Engineer: The target is the archaeal ribonuclease VapC: MTDDPGTTPVFVDTSAWYAIFDEDDARHARATAVREAILAGDLMYRPIYTTSHVLGELATLLLRNSHDAASKALQQIRSSPNVTVIHADRVAFDAAVTEFDRYDDQEISLVDHLTSVLADERNIDRIFAFDGDFRTLGFTVVPKDTGEP

The starting minibinder is: SDERRRRVLLVELNADDPGLDPPRRQRRRALLRALARQEGDEELLEHVDAMDRAESDEEERRAVRAAQRAFEGR

Co-folded model of the target and the binder:
């Protein structure tokens, strides 16, 4: 007898994407292990969300490597049937700015606040990331907090 | 409208987690405020302001319940 375990939505942050697409990043092995476990069905993360703001940050960082690296990453993410790119509206953006201003003693980016606002609106608890800001914002950080895989 | 439905859902979400994890509760409130401003909804803004000015958990819960009652007849 088999159970169909429920899926859990996950948001993907810039730091996780960057680790996937820059083979020289110290977290590359860990990031690709998480991605492969999701693809294999060992981690039941569906839907996978990210934002156009995250993709903007990612492309900017990968331009330091080459234009081709940035273009390939965007193409792979935007063509993935498992990834939904959220284009934030004014309500979500204005809320993110309010939070950015509220956390005036922290070095948390506006993009991280926008991810957090959009995740809260969707009742999403888990963020795939490698920086520590999302834990401060009250999220479970994949893989650090989950030990996955 | 879609924005009215979103307002109702955000009020309900604030009601479901009134005492849970303050950062998440504060962000949900920031969303509700941003929506109220976009709609020009001064009544909802007054309720959000009351939640933010609350000096105790009981005062905050009272403000949340008042917002819920404001939307029950809709």

Analyst: All structures and binding outcomes here are computed predictions, not measurements.

Engineer: What is the binding consequence of glutamine in place of the binder's Leu31?

Analyst: Greatly reduced predicted binding. Leu31, in the second helix, rests against the target's Val91, Ala95, Val117 and Glu121. With glutamine, no reliable bound arrangement emerges, probably because a polar amide suits this mostly hydrophobic patch poorly.

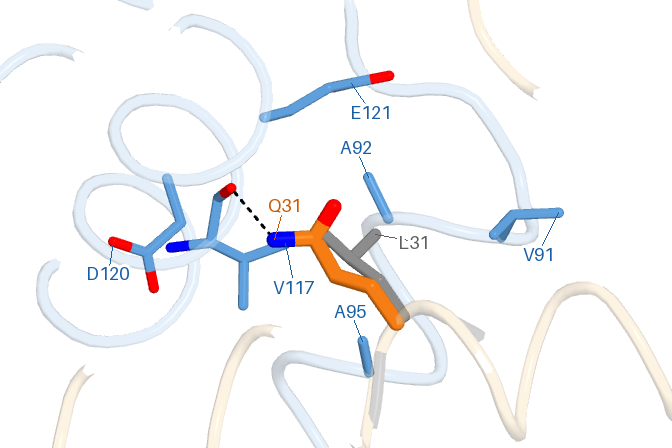
Glutamine (orange) in place of Leu31 (gray), with target residues in blue, including Val91, Ala95, Val117 and Glu121. Each close-up shows one of several predicted models, with close polar atoms joined by dashes; only those that persist from model to model count as bonds in the text.

Engineer: Good or bad for binding: tryptophan in place of Arg27?

Analyst: Very bad, by prediction. This second-helix arginine lies against the target's Glu99, Ser116, Val117 and Phe139, forms a salt bridge with Asp120 and hydrogen bonds to the Leu137 backbone. The variant has no dependable placement, suggesting that a bulky, uncharged ring cannot reproduce that network.

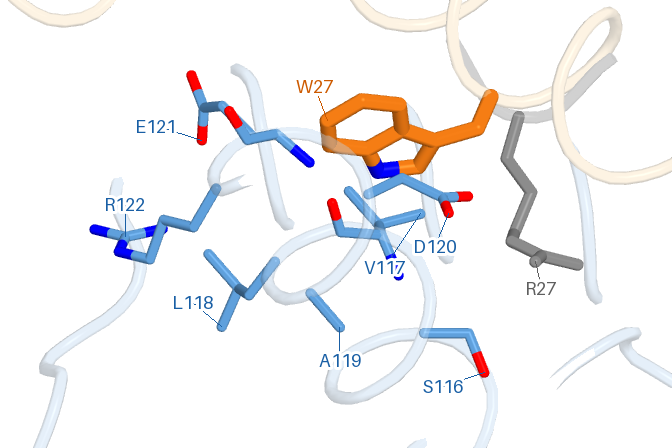
Tryptophan in place of Arg27, overlaid on the earlier pose near target Ser116, Val117 and Asp120.

Engineer: With proline in place of Leu35, would the binder hold on more firmly?

Analyst: No, less firmly in the model. Leu35 leans on the target's Val91, which proline only grazes. Binder Ala34 and Gln38 also lose Val91, although contacts appear elsewhere with target Gly138 and Asp120. Proline may distort this stretch of the second helix.

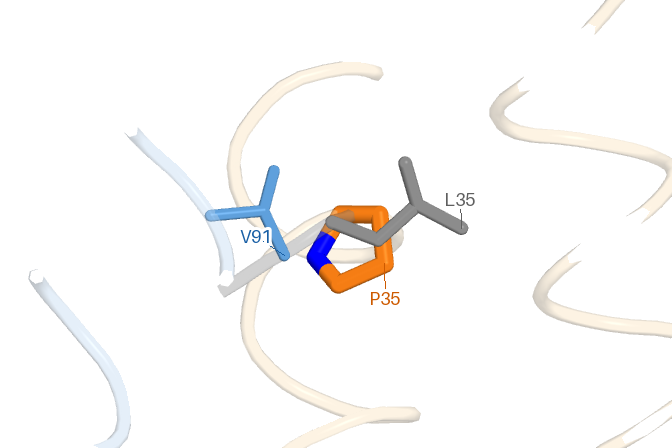
Proline in place of Leu35, beside target Val91.

Engineer: Does valine in place of Arg27 make a stronger or weaker binder?

Analyst: Much weaker, the prediction says. As with tryptophan, the binder finds no convincing position. Valine is short and uncharged, so the two variants together suggest that hydrophobic contact cannot replace arginine's reach and its bonds to the target's Asp120 and Leu137.

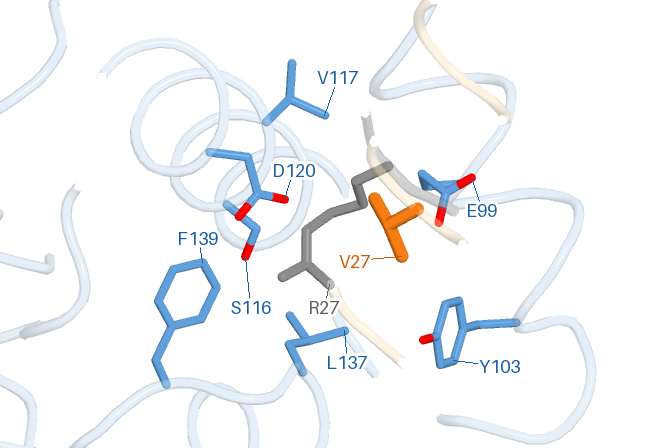
Valine in place of Arg27, overlaid on the earlier pose near target Glu99, Asp120, Leu137 and Phe139.

Engineer: Would lysine in place of Arg24 count as affinity maturation?

Analyst: No, it sharply erodes predicted affinity. From the second helix, Arg24 forms salt bridges with the target's Asp120 and Asp125, hydrogen bonds to the Ile124 backbone and touches Phe139. Lysine keeps the charge, yet the docking becomes uncertain. Arginine's broad guanidinium group may be needed to engage several partners at once.

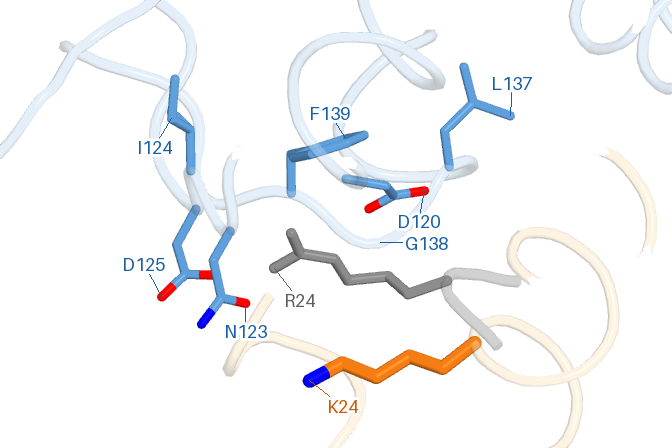
Lysine in place of Arg24, overlaid on the earlier pose near target Asp120, Ile124 and Asp125.

Engineer: What does valine in place of Ala34 do to binding?

Analyst: Predicted binding is essentially unaltered. Ala34, on the second helix, touches the target's Val91, and valine also reaches Asp94 and Ala95. With other contacts shifting both ways, the extra bulk brings no clear benefit, so alanine stays.

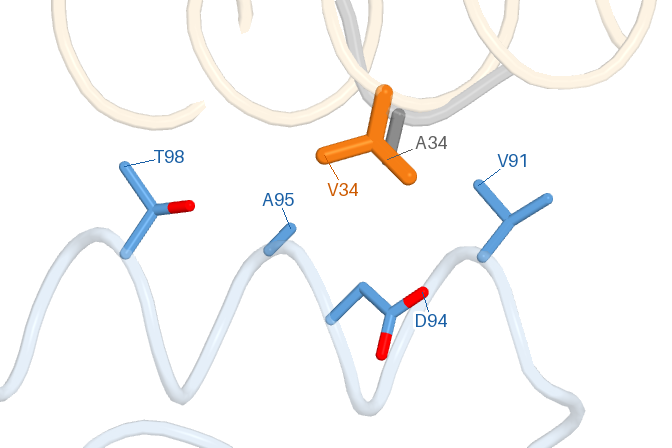
Valine in place of Ala34, with target Val91, Asp94, Ala95 and Thr98.

Engineer: Is proline in place of Asp21 good or bad for binding?

Analyst: Good, in the prediction. Asp21, in a binder loop, only brushes the target's Gly138, whereas proline settles against it. Binder Arg24 also gains contact with Gly138, Arg28 with Asp120, and Ala34 with Ala95. Proline may steady the loop leading into the second helix, and it removes a negative charge near an acidic surface. This variant becomes the running best.

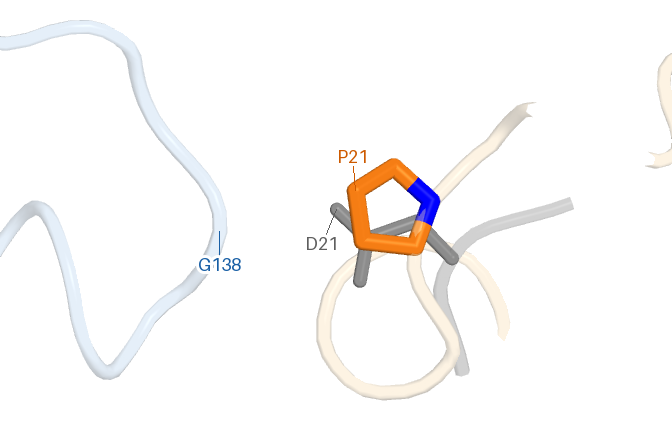
Proline in place of Asp21, beside target Gly138.

Engineer: Would that design grip more firmly with lysine in place of Leu31?

Analyst: No, it is expected to grip far less firmly. Leucine here contacts the target's Ala95, Val117 and Glu121, while the lysine variant cannot be placed with confidence. Burying a charge probably costs more than any attraction to Glu121 repays.

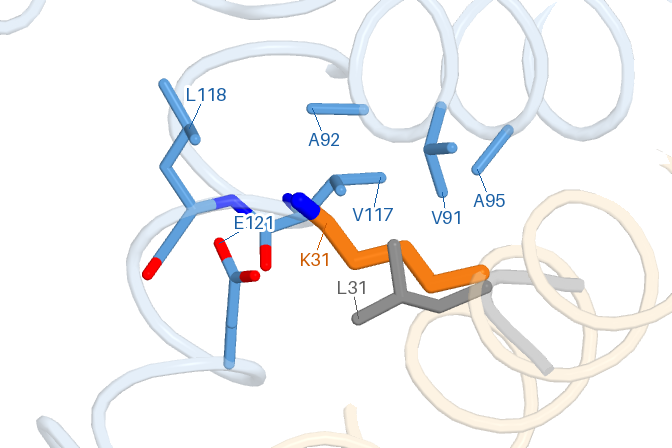
Lysine in place of Leu31, overlaid on the earlier pose near target Ala95, Val117 and Glu121.

Engineer: Stronger or weaker with serine in place of Arg24?

Analyst: Far weaker, as modelled. No trustworthy complex emerges. Serine is neutral and presumably too short to span the target's Asp120 and Asp125 as arginine does. Taken with the lysine result, this suggests that shape matters here as well as charge.

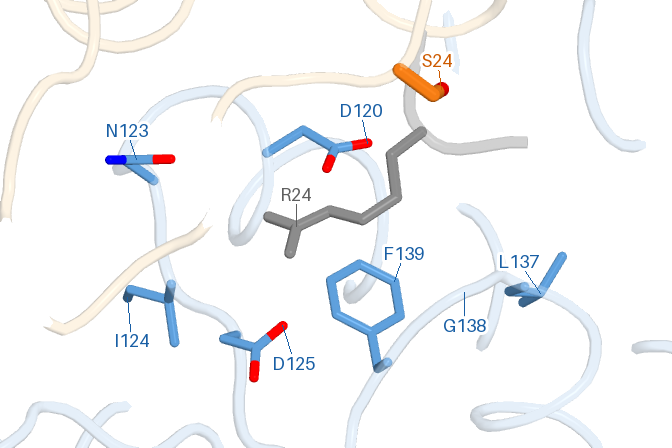
Serine in place of Arg24, overlaid on the earlier pose near target Asp120, Asp125 and Phe139.

Engineer: Is leucine in place of Arg28 an affinity-maturing change?

Analyst: Yes, predicted affinity improves. Arg28, in the second helix, touches the target's Asp120 and hydrogen bonds to Asn123. Leucine keeps the Asp120 contact, while binder Arg24 picks up Asn123 and releases the Ile124 backbone. Binder Pro21 and Pro23 lose their packing, so the contacts do not readily explain the gain. Leu28 joins Pro21 in the running best.

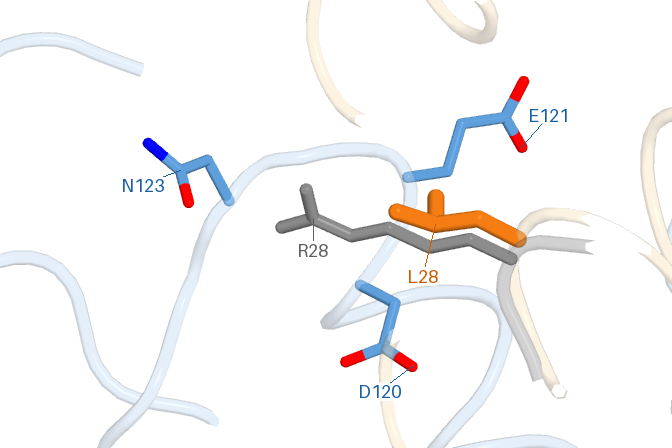
Leucine in place of Arg28, with target Asp120, Glu121 and Asn123.

Engineer: How would you summarise the effect of leucine in place of Glu12?

Analyst: Enhanced predicted binding. Glu12, in the first helix, skims the target from Asp120 to Asn123, and leucine makes no lasting contact. Meanwhile, binder Arg7 takes over from Arg5, pairing with the target's Asp89 and Glu121 and touching Val91. The benefit may be indirect, through less charge repulsion or a repositioned first helix. Leu12 is carried forward too.

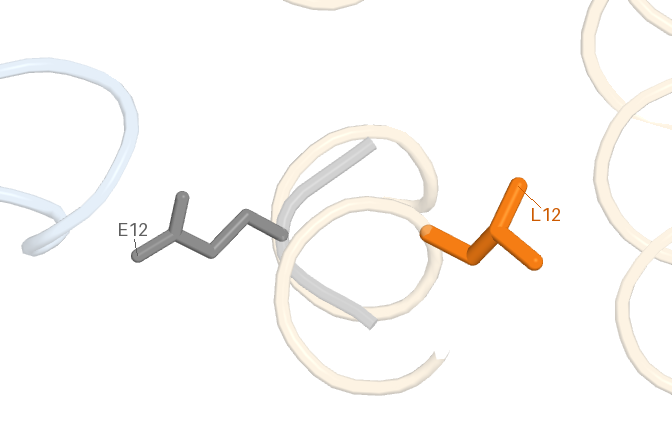
Leucine in place of Glu12, with the earlier binder overlaid on the new pose and no target residue close enough to draw.

Engineer: Good or bad: serine in place of Leu31?

Analyst: Bad for modelled binding. Serine hardly reaches the target's Val91, Ala95, Val117 and Glu121, all of which leucine covers, and binder Arg5 displaces Arg7 at the interface. Like glutamine and lysine, it points to a need for hydrophobic bulk here.

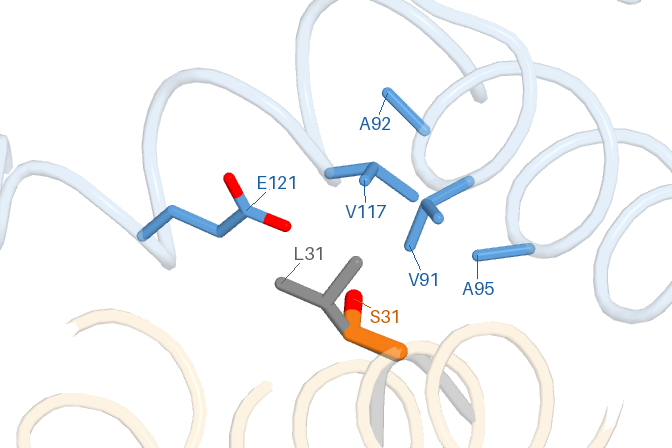
Serine in place of Leu31, with target Val91, Ala95, Val117 and Glu121.

Engineer: Would arginine in place of Asn14 give a firmer hold?

Analyst: No, the predicted hold is about as firm as before. Asn14, in the first helix, hydrogen bonds to the backbone of the target's Asp120 and Glu121 and lies against Asn123. Arginine keeps all but the Asp120 bond, a loss its positive charge may offset. Asparagine stays.

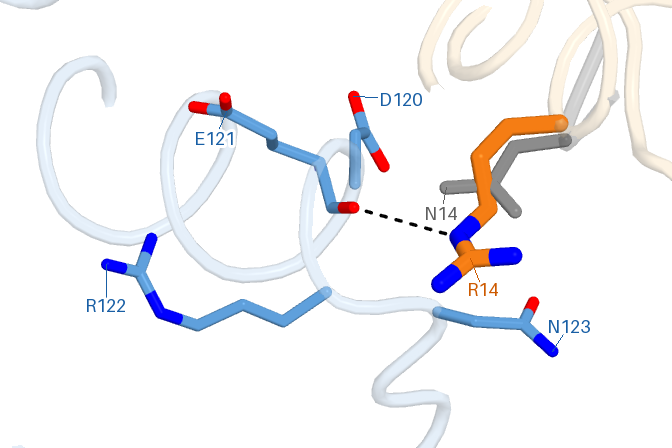
Arginine in place of Asn14, with target Asp120, Glu121, Arg122 and Asn123.

Engineer: Is the binder stronger or weaker with isoleucine in place of Gln38?

Analyst: Neither; computed binding is comparable. Both side chains meet the target's Val91 from the second helix, and isoleucine adds Arg90 without evident advantage. The position appears tolerant, and the running best keeps glutamine.

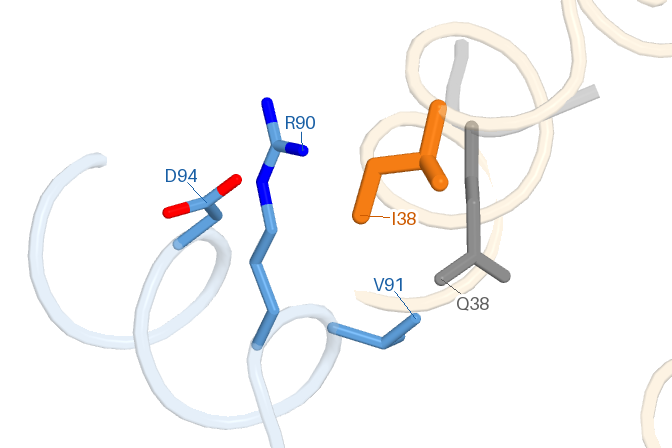
Isoleucine in place of Gln38, with target Arg90, Val91 and Asp94.

Engineer: Does aspartate in place of Arg7 mature affinity?

Analyst: No, it lowers predicted affinity. Arg7 reaches from the first helix to form salt bridges with the target's Asp89 and Glu121 and rest on Val91. Aspartate holds none of these contacts, and those acidic residues probably repel it.

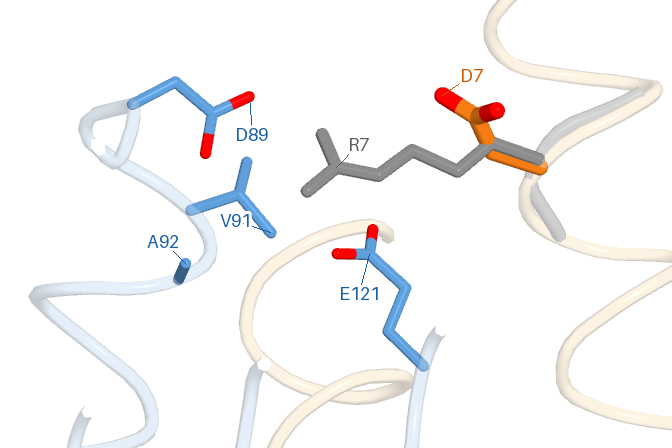
Aspartate in place of Arg7, with target Asp89, Val91 and Glu121.

Engineer: What happens to binding with glutamate in place of Asn14?

Analyst: It is predicted to fall. Asparagine's hydrogen bonds to the target's Asp120 and Glu121 backbone give way to glancing contact, and binder Arg24 loses its Asp125 salt bridge amid other shifts. Unlike asparagine or arginine, glutamate cannot donate a side-chain hydrogen bond, which, along with its negative charge, may explain the difference.

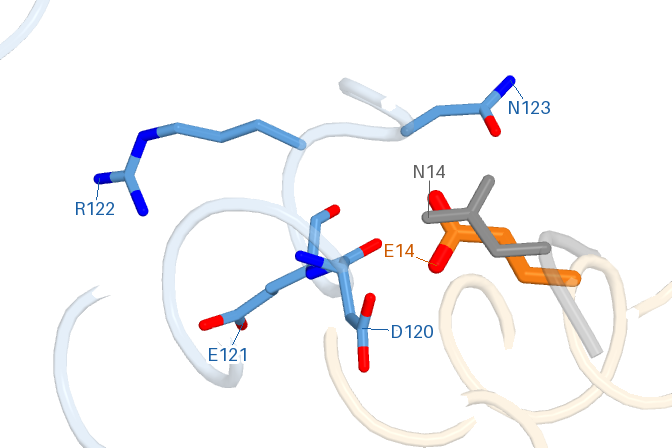
Glutamate in place of Asn14, with target Asp120, Glu121, Arg122 and Asn123.

Engineer: Is isoleucine in place of Leu28 good or bad?

Analyst: Neither, according to the prediction. Both isomers sit against the target's Asp120. Binder Arg27 loses its packing with Leu137, and binder Leu31 with Val91, at no clear cost. Leucine stays.

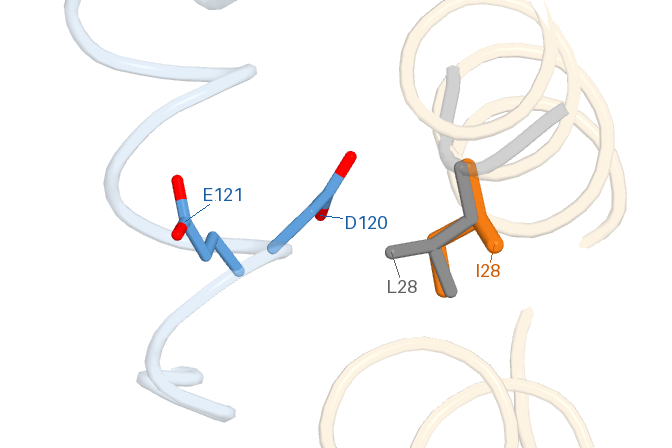
Isoleucine in place of Leu28, with target Asp120 and Glu121.

Engineer: Which design is best overall?

Analyst: The one with leucine in place of Glu12, proline in place of Asp21 and leucine in place of Arg28. It is predicted to bind far better than the start, with a confidently modelled interface.

Its sequence is: SDERRRRVLLVLLNADDPGLPPPRRQRLRALLRALARQEGDEELLEHVDAMDRAESDEEERRAVRAAQRAFEGR

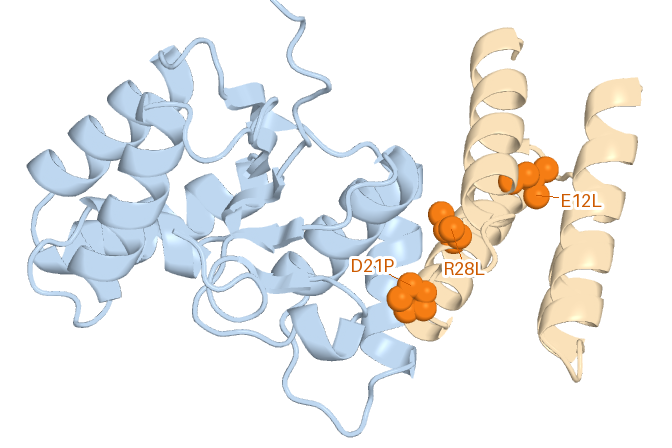
The final complex, with the target pale blue, the binder pale orange and the changed side chains Leu12, Pro21 and Leu28 as orange spheres.

Engineer: What does this target want from a binder?

Analyst: The predictions favor a second helix carrying two arginines and a hydrophobic anchor. Arg24 engages the target's Asp120 and Asp125, Arg27 its Asp120 and Leu137 backbone, and Leu31 its patch of Val91, Ala95 and Val117. On the first helix, they favor Arg7 facing the target's Asp89 and Glu121, and a hydrogen bond donor, asparagine or arginine, at position 14.

Around that core, they prefer proline at loop position 21, leucine over glutamate at 12, and leucine or isoleucine at 28, while extra hydrophobic contact at 34 or 38 offers little. They argue against replacing Arg24 or Arg27, even with lysine at 24, and against polar or charged residues at 31, acidic residues at 7 or 14, and proline within the helix at 35.